# Side-chain changes in a nanobody against a Chloroflexota PH domain-containing protein

The target is a PH domain-containing protein from a Chloroflexota bacterium.

Target sequence: MNTPADHIAWVRTLIALSPVVAGHRIIRETVEETVAIYRYRVTLLDSSLLEMSERVAQRGTGVVVTKYSFHWQDSSGNLIARWDTAPHHLSLPTFPHHIHDGGEANIQPHAQVSIADVLVEIARRLQERR

Starting nanobody, numbered sequentially along the chain, as is the target: QVQLVESGGGLVQPGGSLRLSCAASGFTFSYYFMAWFRQAPGKEREGVSWLSPSGVVTTYVDSVKDRFTISRHNANNTVYLQMNMLKPEDTAIYYCAANILLPLKLPPKEVDYWGQGTQVTVSS

Folding the sequences together gives this model.
């Protein structure tokens, strides 16, 4: 059985083990029996920032992520990419899941992602810039 | 106790298809990257395909792209490899693997868990 606390522990494990992460800060974290909410600010090895947030809820023997935002910006504060579930793009075939890639206005459909998917993609893009 | 049990291997003619399955137990399956590796006679074990915990991000080696499809069903703790347009050079023991991080060129010795393997033979 997976709980919201188990999900939070998993997220922290991924951050701790990721080869592209330089450090992180907890901006907010609330962990209750059936719901957890977090916001973490992750500094990457190239000095860019990943601001991560999720709301997770207990559903049966597991958890479901009911909303997320993974906001990646360069050291000057410019958006590189954001994966989120904000409900502003009703016509997308993947609603509410979408990506802002390279700029706020460049909105594209995207399958639901977890932090594991986002960290893989970030690692891939950082490797390509070298 | 972690177990990864592969099934679905066998003998198939060139151009044929097989679907491999790997049943997982003893760990939280939905937290792990899952992968298939293969080892041909006289060769080192090599990665074939990987997918993320959600199944959204997948990777394939060039030699199997557009022929093999990796997928997972987290409710059943199972990962699959659909192998189409099989060639004699696909003959190998296929191993299921699990790792907490994506194995971007992960050496076999750094994989968290291995299955026992299932034989695939492509021969006329």
């Amino acid at each position: 059985m997976n709980t919201p606390a188990d999900h939070i522990a998993w997220v922290r494990t991924l951050i701790a083990l990721s080869p592209v992460v330089a450090g992180h800060r907890i901006i907010r974290e609330t962990v209750e029996e059936t719901v957890a909410i977090y916001r973490y600010r992750v500094t990457l090895l190239d000095s860019s920032l990943l601001e991560m947030s999720e709301r997770v809820a207990q559903r049966g023997t597991g958890v479901v992520v009911t909303k997320y935002s993974f906001h990646w910006q360069d050291s000057s504060g410019n958006l590189i990419a954001r994966w989120d579930t904000a409900p502003h793009h009703l016509s997308l075939p993947t609603f509410p899941h979408h990506i802002h890639d390279g700029g706020e206005a460049n909105i594209q459909p995207h399958a639901q992602v977890s932090i594991a998917d986002v960290l893989v993609e970030i690692a891939r893009r950082l490797q390509e810039r070298r | 106790q972690v177990q990864l049990v592969e099934s679905g291997g066998g003998l198939v003619q060139p151009g044929g298809s097989l679907r491999l399955s790997c049943a997982a137990s003893g760990f939280t399956f939905s937290y792990y990257f899952m992968a298939w590796f293969r080892q041909a006679p006289g060769k080192e074990r090599e990665g074939v395909s990987w997918l993320s915990p959600s199944g959204v991000v997948t990777t394939y080696v060039d030699s199997v792209k557009d022929r093999f499809t990796i997928s997972r069903h987290n409710a059943n703790n199972t990962v699959y490899l659909q192998m189409n347009m099989l060639k004699p050079e696909d003959t190998a023991i296929y191993y299921c693997a699990a790792n907490i991080l994506l194995p971007l060129k992960l050496p076999p010795k750094e994989v968290d868990y291995w299955g026992q393997g299932t034989q695939v033979t492509v021969s006329s």

All structures and outcomes below are computed predictions, and none has been checked in the lab.

## 1. F33H and V57I

With F33H in CDR1 and V57I in CDR2, computed binding goes down. Originally, F33 rests against target A116 and V120, and V57 against target D117. The variant has no reliably modelled binding position. A more polar histidine may suit that hydrophobic patch poorly, but the two changes cannot be separated.

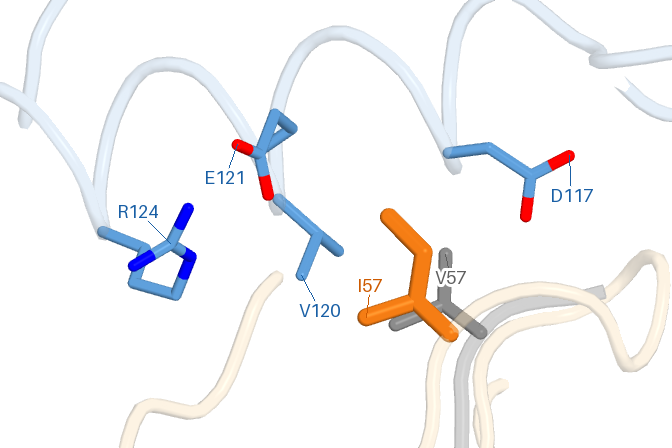
V57I near target D117, V120, E121 and R124, with the old side chain in gray, the new one in orange and target residues in blue. Only one of the repeated predictions is pictured each time, with dashes for its possible hydrogen bonds; only those that persist from model to model count as bonds in the text.

## 2. P53L

P53L, in CDR2, is expected to be a weaker binder. Proline nestles against target W10 and A116, whereas the leucine variant cannot be placed with confidence. The site may need proline's compact shape or its restraint on the loop. The starting sequence remains the working design.

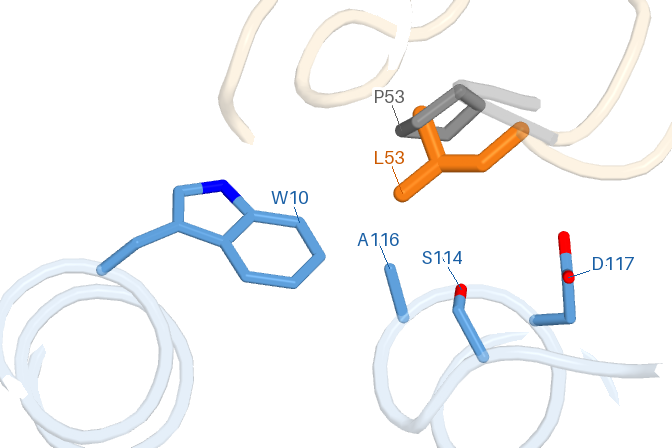
P53L beside target W10, S114, A116 and D117.

## 3. L101W

L101W, in CDR3, gives a large predicted gain. Leucine contacts only target L17. Tryptophan keeps that contact and extends to target L14, S18, P19, L119 and V120. Its broad ring probably fills a mostly hydrophobic space between helices that leucine leaves open. W101 joins the working design.

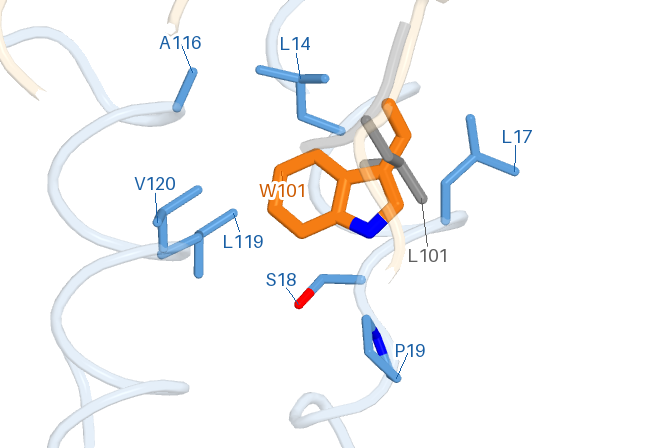
L101W among target L14, L17, S18, P19, L119 and V120.

## 4. E110D

E110D, in CDR3, leaves computed binding about level. Neither glutamate nor the shorter aspartate makes lasting contact with the target, and the charge is preserved, so there is little reason for a difference. The working design keeps E110.

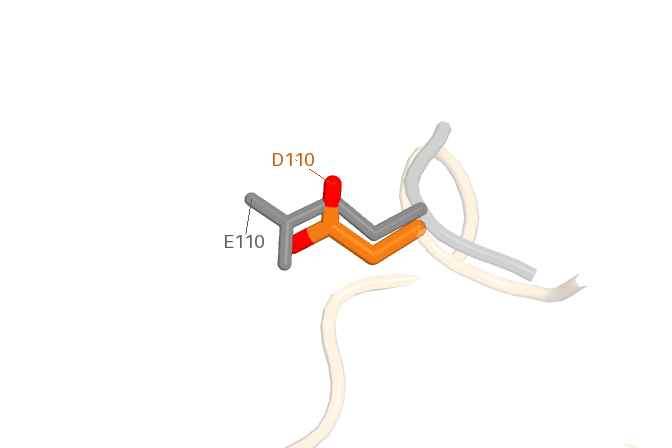
E110D, with no target residue close enough to draw.

## 5. S52N and V56D

Combining S52N and V56D in CDR2 brings a large predicted loss. In the working design, S52 hydrogen-bonds to target D117, while V56 grazes that residue and the target loop from H110 to V113. No dependable complex emerges for the variant. Asparagine could disrupt the hydrogen bond, or a charge at binder position 56 could be hard to accommodate. Neither change is kept.

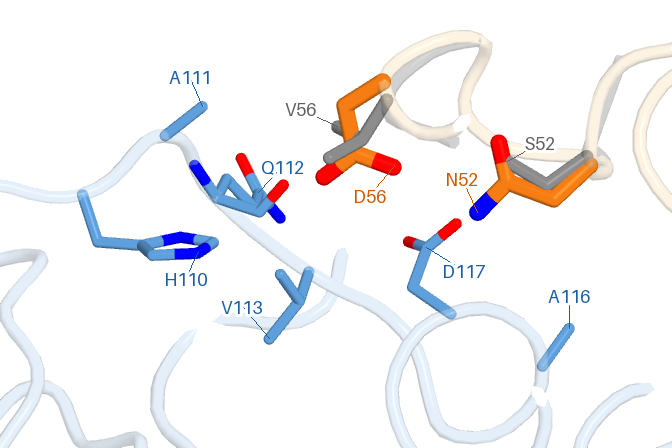
V56D and S52N, laid onto the earlier design's pose, near target H110 to V113, A116 and D117.

## 6. S52P

S52P sends computed binding sharply down. Serine's hydrogen bond to target D117 gives way to a glancing contact, and binder V57 also loses its packing against D117. Proline has no hydroxyl to offer the carboxylate and may reshape CDR2, either of which could explain the drop. S52 stays.

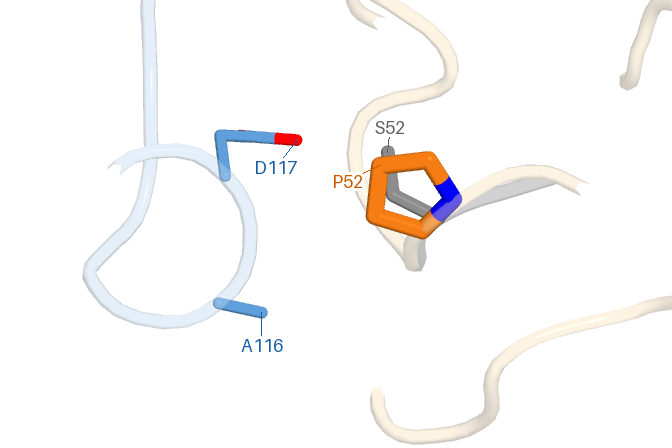
S52P next to target A116 and D117.

## 7. S52T

The S52T variant is expected to be a stronger binder. Threonine preserves the hydrogen bond to target D117 and adds packing against both D117 and target V120. Nearby, binder V56 settles against target A111. The likely advantage is that threonine retains the hydroxyl while its extra methyl group fills more space along the helix. T52 is carried forward alongside W101.

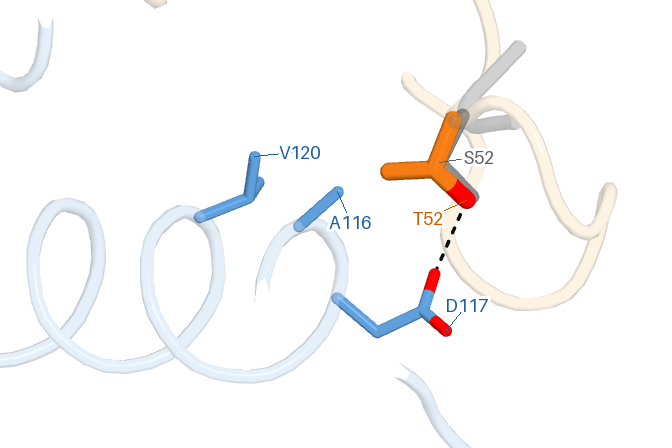
S52T with target A116, D117 and V120.

## 8. Y31L

Y31L, in CDR1, produces a predicted loss and is dropped. Both residues lie against target W10 and hydrogen-bond to it through their backbone, so the contacts alone do not explain the result. Possibly a flat aromatic ring matches the tryptophan better than a branched side chain does.

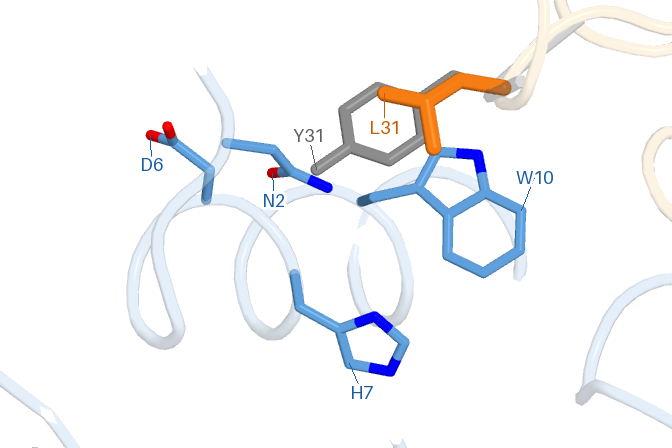
Y31L near target N2, D6, H7 and W10.

## 9. S54M

Computed binding is essentially unchanged by S54M in CDR2. Serine hydrogen-bonds to target D117. Methionine bonds to it through the backbone and lies along target Q112, V113, S114 and D117. Binder Y31 also gains hydrogen bonds to target N2 and H7, plus packing against N2.

However, binder P53, V56 and V57 lose their packing with target W10, A111 and D117, respectively. The new contacts seem to be traded for old ones, and the working design retains S54.

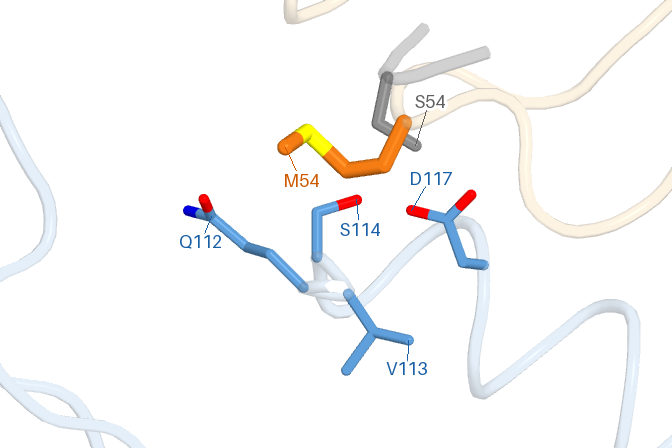
S54M alongside target Q112, V113, S114 and D117.

## 10. V56K and T58Y

V56K with T58Y, both in CDR2, is expected to make a much weaker binder. Valine's packing against target A111 is lost, and lysine only skims target D117 and E121. Tyrosine leans on target V120 and R124, but T58's backbone hydrogen bond to R124 disappears.

Binder T52 also loses its packing with target D117 and V120, as does binder V57 with D117. This suggests that the pair unseats CDR2, and that a positive charge near the acidic residues is not enough to compensate. Both changes are discarded, their separate effects unknown.

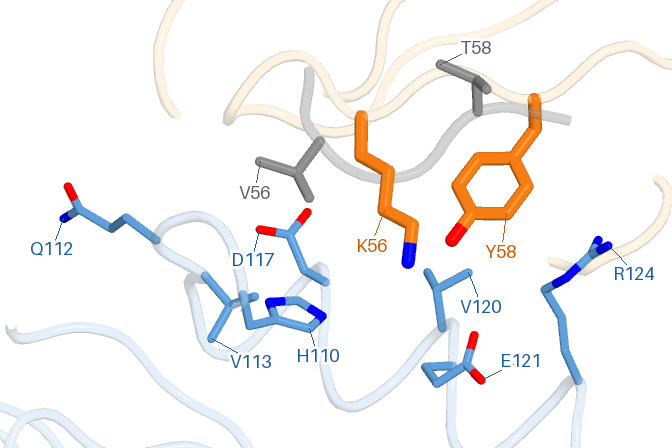
V56K and T58Y amid target residues including D117, V120, E121 and R124.

## 11. T59I and P107A

Computed binding goes up with T59I in CDR2 and P107A in CDR3. T59 hydrogen-bonds to target R124, which isoleucine merely brushes. Binder position 107 has no persistent target contact before or after. These contacts do not account for the gain, and neither change can be credited alone. Both enter the working design.

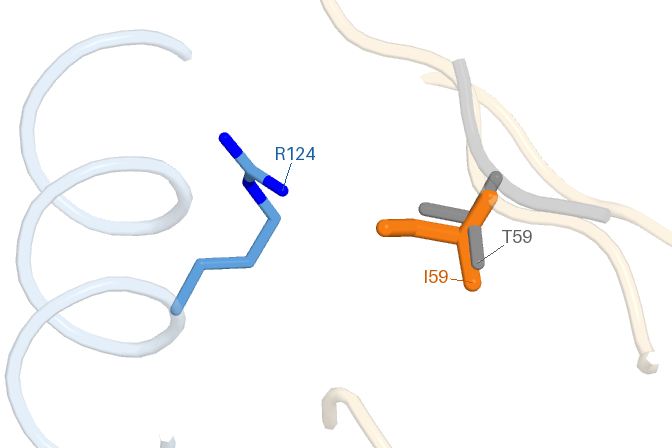
T59I beside target R124.

## 12. P53Y

P53Y causes a large predicted loss. Proline fits against target W10 and A116, but with tyrosine the nanobody's placement becomes uncertain, as it does with leucine. Both results are consistent with a tight site or a loop that depends on proline's geometry. P53 is retained.

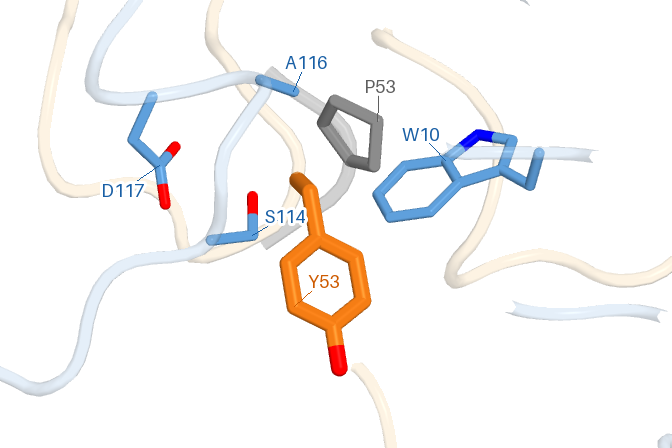
P53Y near target W10, S114, A116 and D117.

## 13. F33K and W50Y

Together, F33K in CDR1 and W50Y in CDR2 drive computed binding far down. F33 covers target A116 and V120, and W50 also meets V120. The variant yields no trustworthy arrangement to compare. A charge on this nonpolar patch and a smaller ring beside it are both plausible costs, though neither is isolated. The working design keeps F33 and W50.

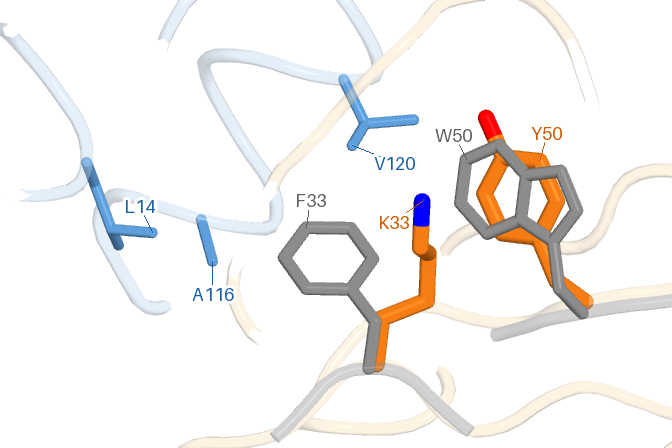
F33K and W50Y with target L14, A116 and V120.

## 14. T28D

T28D, in CDR1, makes no appreciable difference to predicted binding. Threonine and aspartate alike have only marginal contact with target N2. Binder Y31 picks up packing against N2, while binder V56 loses its packing against target D117. Position 28 appears peripheral, and the change is not adopted.

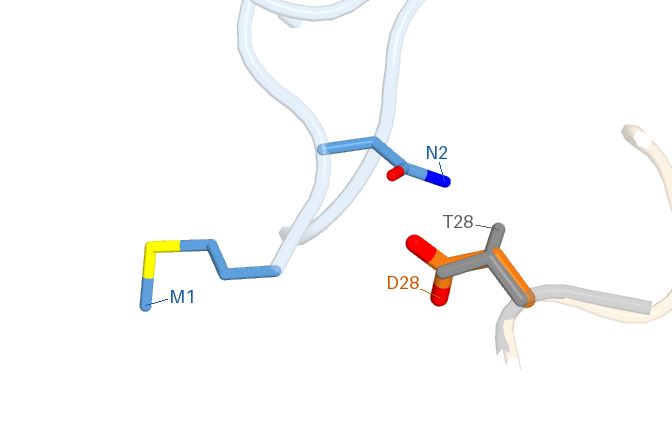
T28D near target M1 and N2.

## 15. Y31Q and P53L

Pairing Y31Q in CDR1 with P53L in CDR2 results in a large predicted loss. Y31 and P53 both sit against target W10, with P53 also reaching target A116. The variant's binding position is unresolved. P53L is already unfavorable alone in the starting design, and altering both neighbors of W10 may compound the damage. Neither change is carried forward.

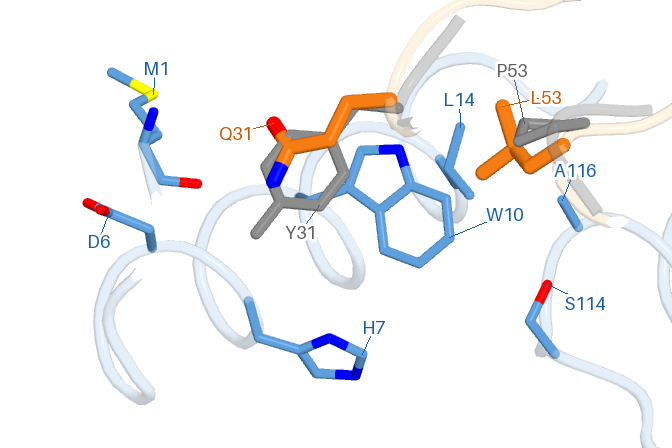
Y31Q and P53L, laid onto the earlier design's pose, near target residues including H7, W10, L14 and A116.

## The final design and what the target wants

The best design overall carries S52T, T59I, L101W and P107A. It has a confidently modelled interface and is expected to be a much stronger binder than the starting nanobody.

Final sequence: QVQLVESGGGLVQPGGSLRLSCAASGFTFSYYFMAWFRQAPGKEREGVSWLTPSGVVTIYVDSVKDRFTISRHNANNTVYLQMNMLKPEDTAIYYCAANIWLPLKLAPKEVDYWGQGTQVTVSS

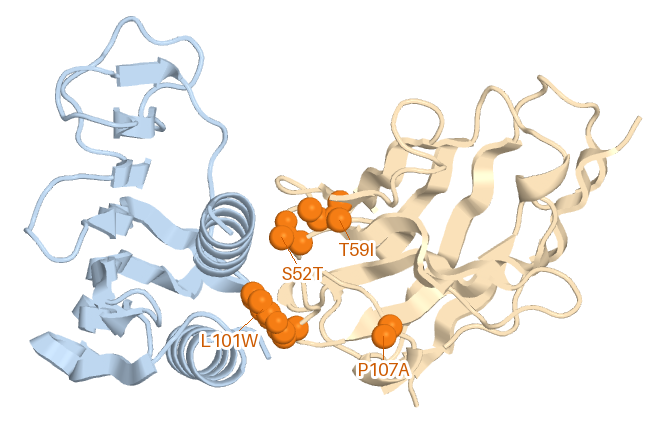
The whole final complex, with the target in pale blue, the binder in pale orange and side chains that differ from the start as orange spheres.

The predictions favor broad hydrophobic coverage of the target's helices. The clearest gain comes from tryptophan at binder position 101, which in the final complex meets target L17, S18, P19, L119 and V120. Binder F33 and W50 add aromatic surface around target V120, and binder L104 extends the interface to target A123, R124 and Q127. Target W10 is surrounded by binder Y31, P53 and I100, with tyrosine preferred at 31 and compact proline at 53.

At target D117, the predictions favor small hydrogen-bond donors with nonpolar neighbors. Binder T52 and S54 supply the bonds, and V56 and V57 supply packing. Threonine is the best residue tried at 52, while 54 also tolerates methionine. Binder I59 and A107 are supported only as a pair.

The changes to avoid in the binder are larger residues at 53, proline at 52 and loss of the aromatic ring at 31. Polar or charged residues at 33 and either charge at 56 also look unfavorable in the predictions, although that evidence comes entirely from paired changes.